# Designing a minibinder against an archaeal DUF3368 protein

The starting design is an 86-residue helical minibinder that lays its first two helices against a DUF3368 domain-containing protein from Archaea. All structures and binding effects described here are inferred by computation, not observed in experiments.

Target sequence: MDNAVSNAGPLIHLAEIERFALLKVFTKIYIPKKVYEEVCIEGMPGEREVRNAENIEVLSVSKEEVKKISNEIGSKLEEGELEALTLCSRLKVEMFLTDDLDARDAGKQLGFEVHGSVGVIARAYREGLIDLEMAKKALEDLYSISKLFVTRGIIKEAIKELEKVHL

Starting binder sequence: MSPLERVINGFLTMLWRKYKDERVREAIRRADEELSEAVEEAPLMSDDEIIERVRAAERLFRSLGDRELEEAFKRFMREVERVLRQ

Structure prediction before any mutation:
């Protein structure tokens, strides 16, 4: 019931910190073929995880569909991001996963609920997949290990927000 | 988040969105590390000491030779001074 469409960032960055499994918080994750090709490069973070994930489905997106979304947004996004937003619209999936700040703004402009790798970790905590200590460690690893850009201040704020949640 | 932290995070985020060049992005990461240390130590420092610690990060961007980036850093420093000396 909790389905998402994902861009490449969350797939790669959660794999880089060995927490790809937290994506099981979603029943189904749809990714466009462009995102699959971007992540599934031999020996790179996320390749094996995406190829083996039972809850990931790869879908093709037509150029006509991409053009419709591109015209509505009015900003410049890469084709993979446009394809992901198109899947959100086509499949009526409200949850869009991305670590790209421009894609985040575009998703919000289109009325989608947008989360990045930080958001996936937070959701895993709120749903009880991991405890607070595990969630804090995962957030710190995003900062120190992964290639994701997030400021230390943002990580500290994310931890502070998790500490306010009662499970 | 303190006013200083908000100015720093806003600046680094704005640069990250504007510049796709990997050399600029590496400078942004290094600046975040140094500026985060300055924020953590700020309660032990005078406003002038904080300002000079933050200004020292300019060297990470100046080596790139981008005038627009240098002007952006000068604007950022004016905001830092404003929030510290209110």
């Amino acid at each position: 019931m909790d389905n998402a469409v994902s861009n490449a960032g969350p797939l790669i960055h959660l794999a880089e910190i060995e927490r790809f499994a937290l994506l099981k918080v979603f029943t189904k994750i749809y990714i466009p073929k462009k995102v699959y090709e971007e992540v599934c490069i031999e020996g790179m973070p996320g390749e094996r995880e995406v190829r083996n994930a039972e809850n990931i489905e790869v879908l093709s997106v037509s150029k006509e569909e991409v053009k419709k979304i591109s015209n509505e947004i009015g900003s410049k996004l890469e084709e993979g991001e446009l394809e992901a937003l198109t899947l959100c619209s086509r499949l009526k999936v409200e949850m869009f996963l991305t670590d790209d700040l421009d894609a985040r703004d575009a998703g919000k402009q289109l009325g989608f609920e947008v989360h990045g790798s930080v958001g996936v970790i937070a959701r895993a905590y709120r749903e009880g997949l991991i405890d607070l200590e595990m969630a804090k460690k995962a957030l710190e690893d995003l900062y120190s290990i992964s290639k994701l850009f997030v400021t230390r201040g943002i990580i500290k704020e994310a931890i502070k927000e998790l500490e306010k949640v009662h499970l | 988040m303190s006013p200083l932290e908000r100015v720093i995070n806003g600046f680094l985020t704005m640069l990250w969105r504007k510049y796709k060049d990997e050399r600029v992005r590496e400078a942004i990461r290094r600046a975040d590390e140094e500026l985060s240390e300055a924020v953590e130590e700020a309660p032990l420092m005078s406003d002038d000491e904080i300002i000079e610690r933050v200004r020292a990060a300019e060297r990470l961007f100046r080596s790139l030779g981008d005038r627009e980036l240098e002007e952006a850093f000068k604007r950022f420093m004016r905001e830092v001074e404003r929030v510290l000396r209110q």

The binder sits over a target loop running from K147 to T151 and the helices around it. From binder helix 1, N9 hydrogen bonds to target T151, W16 rests on target F149, and R17 lies against target L101 while forming salt bridges with target D102 and D105. Binder K20, in the following loop, also pairs with D102.

From binder helix 2, I28 meets target F149, R29 hydrogen bonds to the backbone of target K147, and D32 hydrogen bonds to target Y143 and the backbone of target R152. Binder S36 lies against target R152, binder E40 pairs with target K156, and the binder's N-terminal M1 reaches target G153 and E157.

Each variant is built on the best design so far, called the current lead, and compared with it. Changes always refer to binder residues.

## R17Q and R29E

When it comes to R17Q with R29E, predicted binding gets far worse, and no reliable bound arrangement emerges. Glutamine lacks the charge with which R17 pairs with target D102 and D105. Glutamate cannot donate a hydrogen bond to a backbone carbonyl, as R29 presumably does at target K147. Either loss could be responsible, and the starting design remains the current lead.

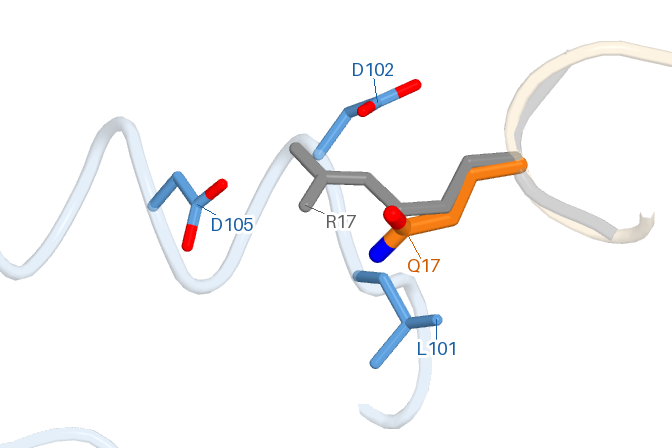
R17Q is superposed near target L101, D102 and D105, with the old side chain in gray, the new one in orange and target residues in blue. Here and below, any dashes link polar atoms that lie close in one sampled model; a bond that most other predictions lack is treated as absent in the text.

## W16Y, S36A and E40D

One would expect the variant with W16Y, S36A and E40D to bind about as tightly as the current lead. Tyrosine still offers an aromatic ring to target F149, alanine still lies against target R152, and the shorter aspartate still reaches target K156. These positions seem to tolerate conservative substitution, but with no advantage the changes are not kept.

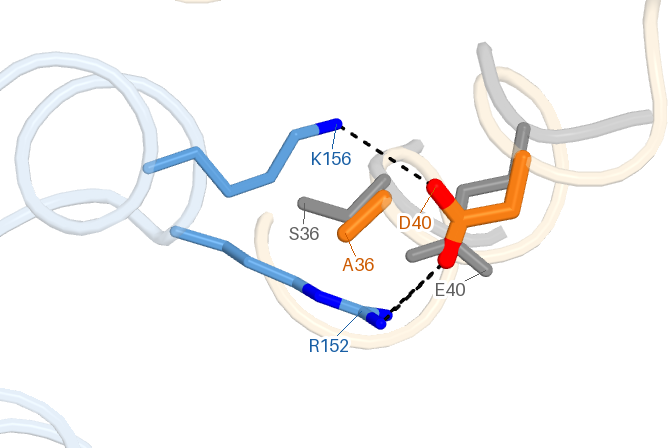
E40D and S36A are shown with target R152 and K156.

## R29D and E40Q

With R29D and E40Q, predicted binding drops sharply, and the model cannot place the binder with confidence. Aspartate is short and, like glutamate, has no side-chain donor for the backbone of target K147. Glutamine at position 40 removes the charge that pairs with target K156. Suspicion of an acid at position 29 grows, although a second change again shares the blame. Neither is retained.

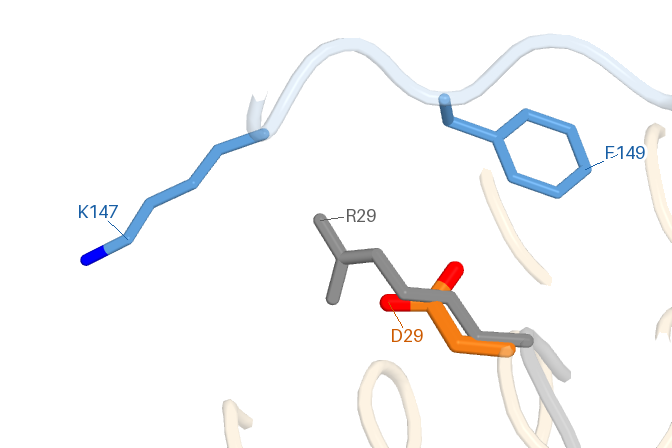
R29D is shown beside target K147 and F149.

## T13Y

The T13Y variant is classed as affinity-enhancing in the prediction. Threonine at this helix 1 position only grazes target L101. Tyrosine reaches across target L101, F149, T151 and I154 and adds a hydrogen bond to the backbone of T151.

Because this is a single change, the gain belongs to it. The likely explanation is that the ring covers a largely nonpolar patch that threonine leaves open, while the hydroxyl finds a polar partner. T13Y joins the current lead.

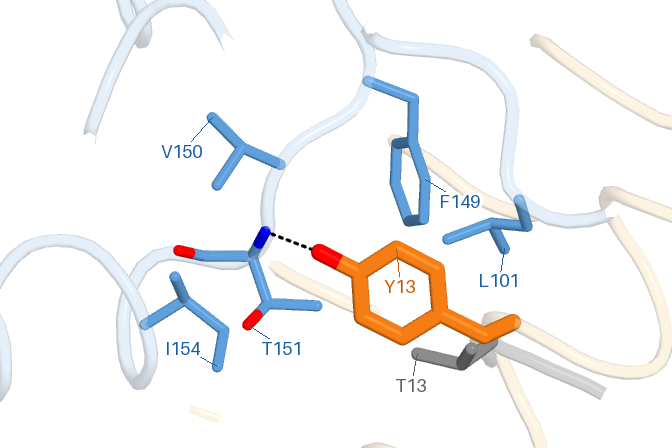
T13Y is shown among target L101, F149, V150, T151 and I154.

## Y13L, W16Y and E40D

Turning to Y13L with W16Y and E40D, modelled binding gets worse. Leucine touches the same target residues as Y13 but cannot make its hydrogen bond to the T151 backbone. Binder Y16 keeps the contact with target F149, and binder D40 keeps the salt bridge with target K156.

Since W16Y and E40D appeared earlier in a neutral variant, Y13L is the likeliest cause, suggesting that hydrophobic contact alone does not replace tyrosine. The current lead stands.

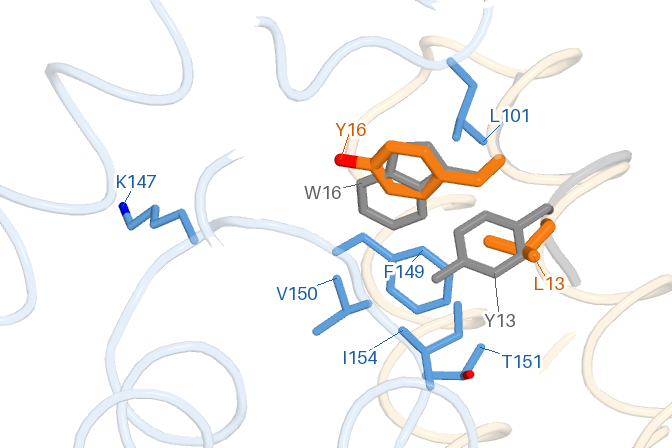
Y13L and W16Y are shown with target L101, F149, T151, I154 and nearby loop residues.

## R17Q and D32Y

One would expect the variant carrying R17Q and D32Y to bind far more weakly, and it yields no dependable complex. R17Q again removes the charge facing target D102 and D105. Binder D32 lies against target T151 and accepts hydrogen bonds from target Y143 and the R152 backbone. A bulky tyrosine is unlikely to reproduce that compact arrangement. The effects cannot be separated, and both changes are discarded.

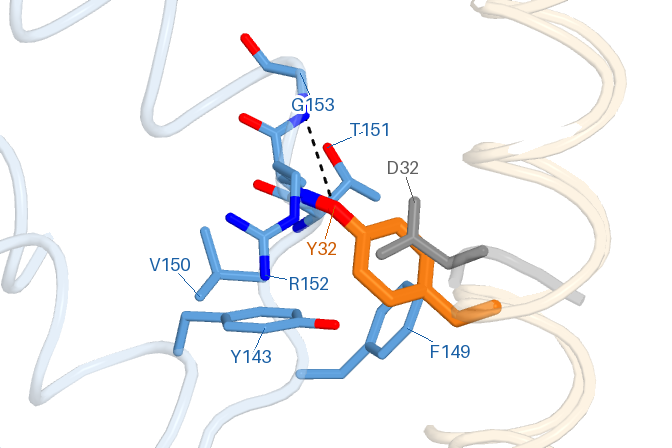
D32Y is shown with target Y143 and the stretch from F149 to G153.

## E40D and L64F

For E40D with L64F, computed binding goes up. Aspartate preserves the salt bridge with target K156, while position 64, in helix 3, has no lasting target contact as either leucine or phenylalanine. Elsewhere, binder M1 gains a contact with target I154.

These contacts do not clearly explain the gain. Phenylalanine might alter packing within the binder, but no variant tests it alone. Both changes enter the current lead.

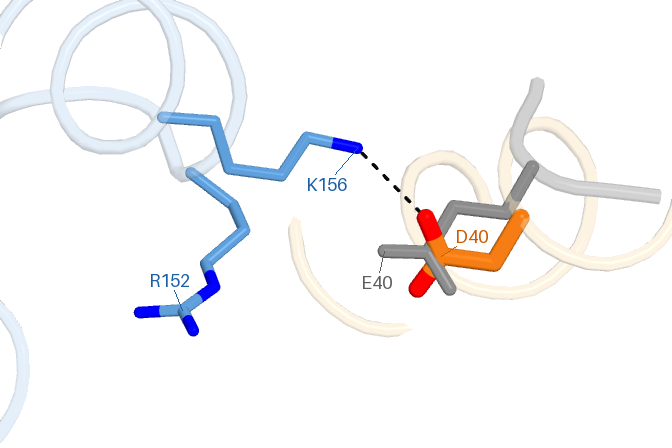
E40D is shown beside target R152 and K156.

## E5N, R30A and A38V

The combination of E5N, R30A and A38V is predicted to be affinity-reducing. In the current lead, E5 of helix 1 forms a salt bridge with target K156, whereas asparagine here only brushes target G153. Positions 30 and 38, in helix 2, have no persistent target contact before or after.

Binder M1 trades packing on target G153 for E157, and binder E33 gains a hydrogen bond to target Y143 and a salt bridge with target R152. New contacts evidently do not guarantee a better design. The lost salt bridge is only one possible cause, and the variant is set aside.

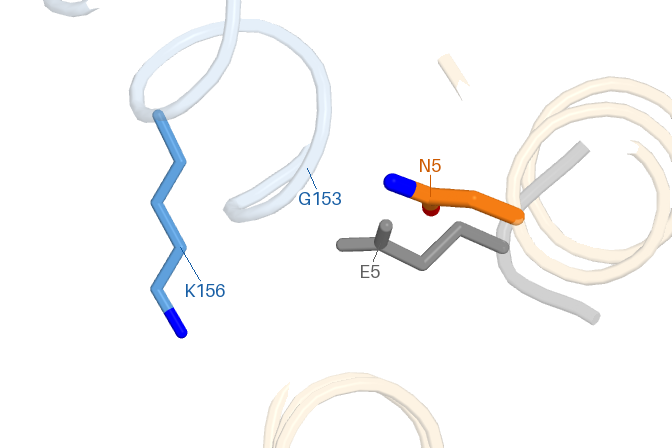
E5N is shown near target G153 and K156.

## N9V, K20Y and E33R

When N9V, K20Y and E33R are combined, predicted binding gets much worse, with no trustworthy placement of the binder. Valine has no polar side-chain group to maintain N9's hydrogen bond to target T151. Binder K20 and E33 make only marginal contact in the current lead, with target D102 and Y143 respectively. Still, K20Y removes a positive charge near an acid, and E33R may add one near target R152. Any of these could contribute, and none is kept.

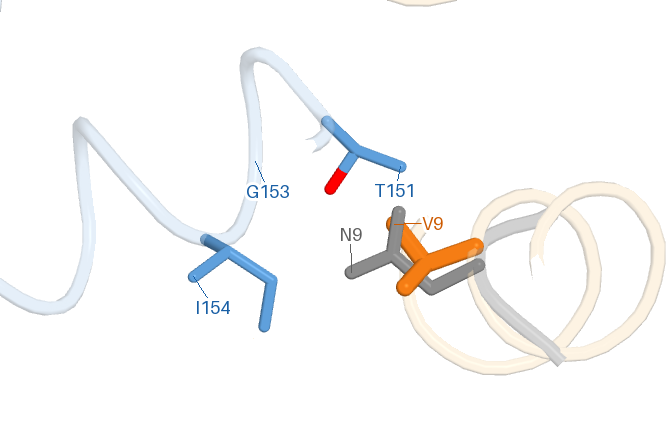
N9V is superposed near target T151, G153 and I154.

## N9T and A38V

One would expect the variant with N9T and A38V to bind more weakly than the current lead. The binder shifts, and T9 lies against target F149 instead of bonding to target T151. Binder Y13 loses its hydrogen bond to the T151 backbone, and binder M1 leaves target G153 and I154. New contacts from binder L12 to target F149, and from binder R29 and E33 to target Y143, apparently do not compensate.

V38 has no steady contact with the target, yet this is the second setback involving it. Valine favors helices less than alanine does and might disturb helix 2. The current lead is unchanged.

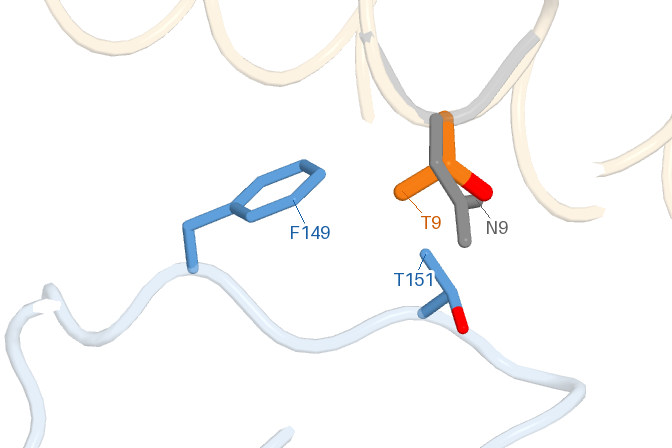
N9T is shown in superposition with target F149 and T151.

## E5R, L12P and R29H

With E5R, L12P and R29H, computed binding falls steeply, and the bound arrangement becomes uncertain. E5R puts a positive charge opposite target K156, its former salt-bridge partner. L12P replaces a leucine resting on target T151 with a proline likely to disrupt helix 1. Histidine may be too short to replace binder R29, which in the current lead both bonds to the target K147 backbone and lies against F149. With several plausible causes, none can be singled out, and all are dropped.

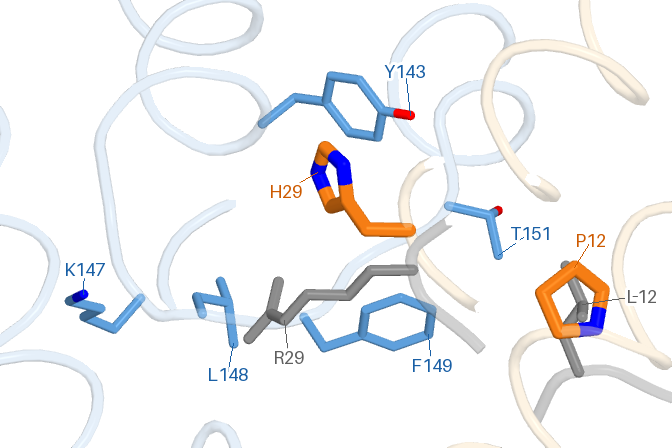
R29H and L12P are shown with target Y143, K147, L148, F149 and T151.

## E5N, N9T and R30A

The variant combining E5N, N9T and R30A is predicted to be affinity-enhancing. Binder N5 gives up the salt bridge with target K156 but settles against target G153 and hydrogen bonds to its backbone. Binder T9 keeps the hydrogen bond and packing at target T151 and also touches I154, as suits a side chain with both a hydroxyl and a methyl group. A30 remains without a steady target contact.

The surrounding interface adjusts. Binder K20 regains its salt bridge with target D102, and binder V39 makes a backbone hydrogen bond with target K156. Binder D40 leaves K156 and pairs with target R152, while binder M1 packs against target E157 instead of G153 and I154.

Each of these changes appeared earlier in a poorer variant containing A38V. That points to V38 as the liability, although the new combination may also matter. All three are carried forward.

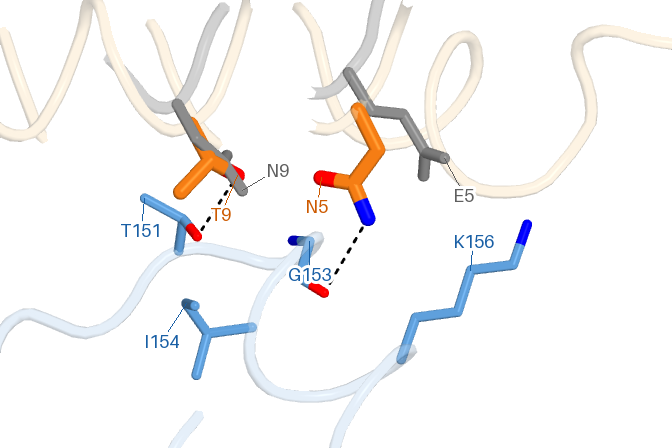
N9T and E5N are shown with target T151, G153, I154 and K156.

## M1K, L12R and Y13V

As for M1K with L12R and Y13V, modelled binding gets far worse, and no convincing complex forms. Lysine replaces the methionine lying against target E157, and arginine brings a charge to the leucine's place on target T151. Valine can offer neither Y13's reach across target L101, F149 and I154 nor its hydrogen bond. Earlier results make Y13V a strong suspect without isolating it. The current lead stays.

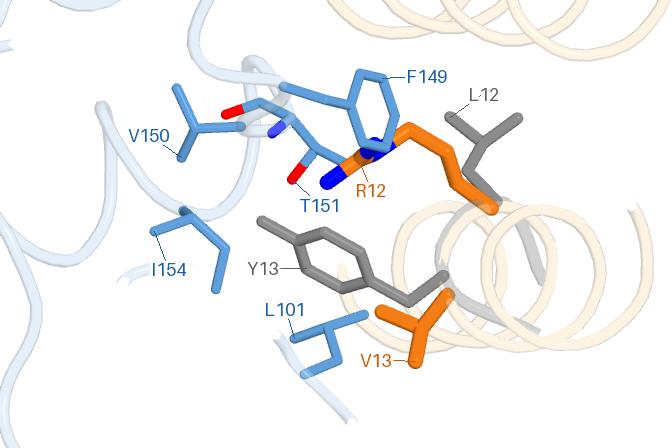
Y13V and L12R are superposed near target L101, F149, V150, T151 and I154.

## I28H, R29I and E33H

One would expect the variant with I28H, R29I and E33H to bind much more weakly, and its position on the target is unresolved. Histidine puts a more polar group where binder I28 meets target F149. Isoleucine cannot make R29's hydrogen bond to the target K147 backbone, while E33H alters only a slight contact with target Y143.

Every replacement of R29 accompanies a large predicted loss, though always alongside other changes. This variant is not adopted.

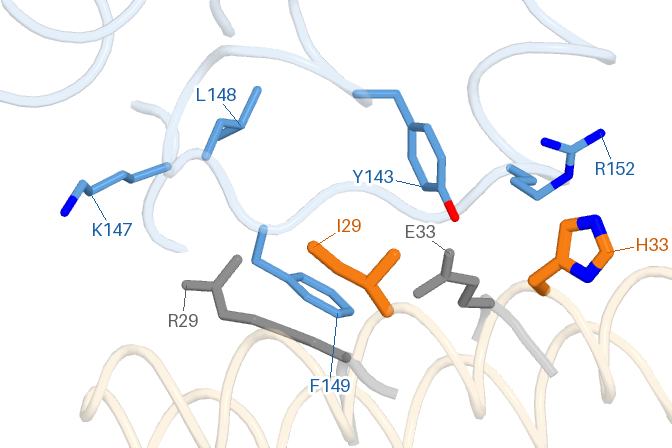
R29I and E33H are shown with target Y143, K147, L148, F149 and R152.

## R17W

For R17W alone, predicted binding goes down sharply. Tryptophan makes no sustained target contact, so the packing on target L101 and the salt bridges with D102 and D105 disappear. Binder K20 also loses target D102, and binder N5 and Y13 lose their hydrogen bonds to the target backbone.

Binder L12, Y13 and D32 pick up contacts with target F149, V150 and R152 respectively, but these do not rescue the design. This single change suggests that arginine's charge and reach help hold the wider interface in place, consistent with both R17Q variants. R17 is retained.

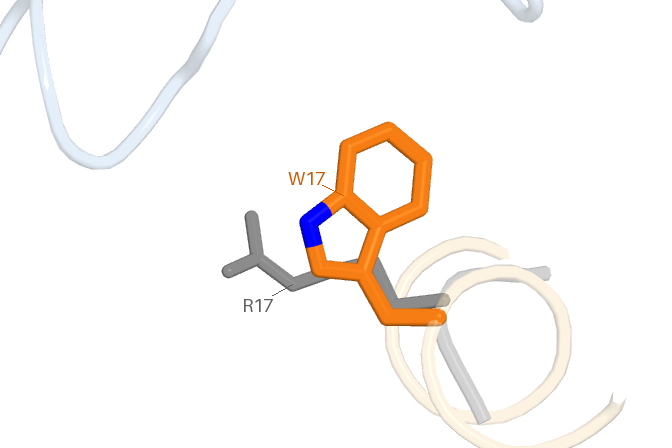
R17W is shown in superposition, with no target residue close enough to be drawn.

## The resulting design

The best design carries E5N, N9T, T13Y, R30A, E40D and L64F. It is predicted to bind far better than the starting design, and its interface is modelled with confidence.

Final binder sequence: MSPLNRVITGFLYMLWRKYKDERVREAIRAADEELSEAVDEAPLMSDDEIIERVRAAERLFRSFGDRELEEAFKRFMREVERVLRQ

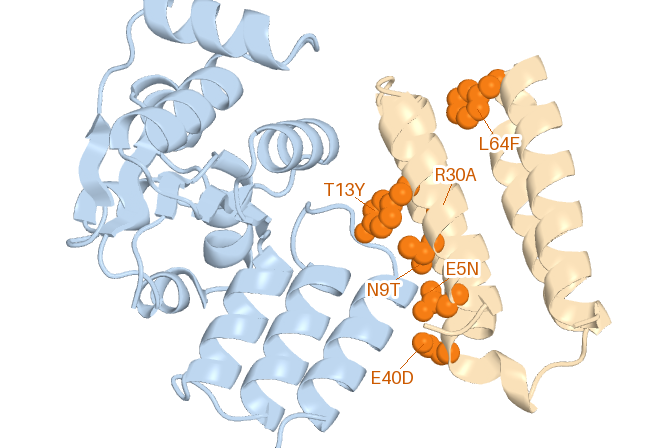
The whole final complex is shown with the target in pale blue, the binder in pale orange and side chains that differ from the start as orange spheres.

## What this target wants from a binder

The clearest preferences come from single changes. The predictions favor tyrosine at binder position 13, covering target L101, F149 and I154 while bonding to the T151 backbone, and arginine at position 17, facing target D102 and D105.

With less direct evidence, they favor keeping the long hydrogen-bond donor R29 at the target K147 backbone and the compact acid D32 at target Y143 and R152. Binder L12 and I28 supply nonpolar contact with target T151 and F149, and position 16 accepts tryptophan or tyrosine against F149. Small polar side chains, N5 and T9 together, suit target G153 and T151. Binder K20 complements target D102, and an acid at position 40 can pair with target K156 or R152.

The predictions argue against removing the charge at position 17 or shrinking Y13. More tentatively, they disfavor replacing R29, adding bulk at position 32, losing the polar group at position 9, and placing proline in helix 1 or valine at position 38.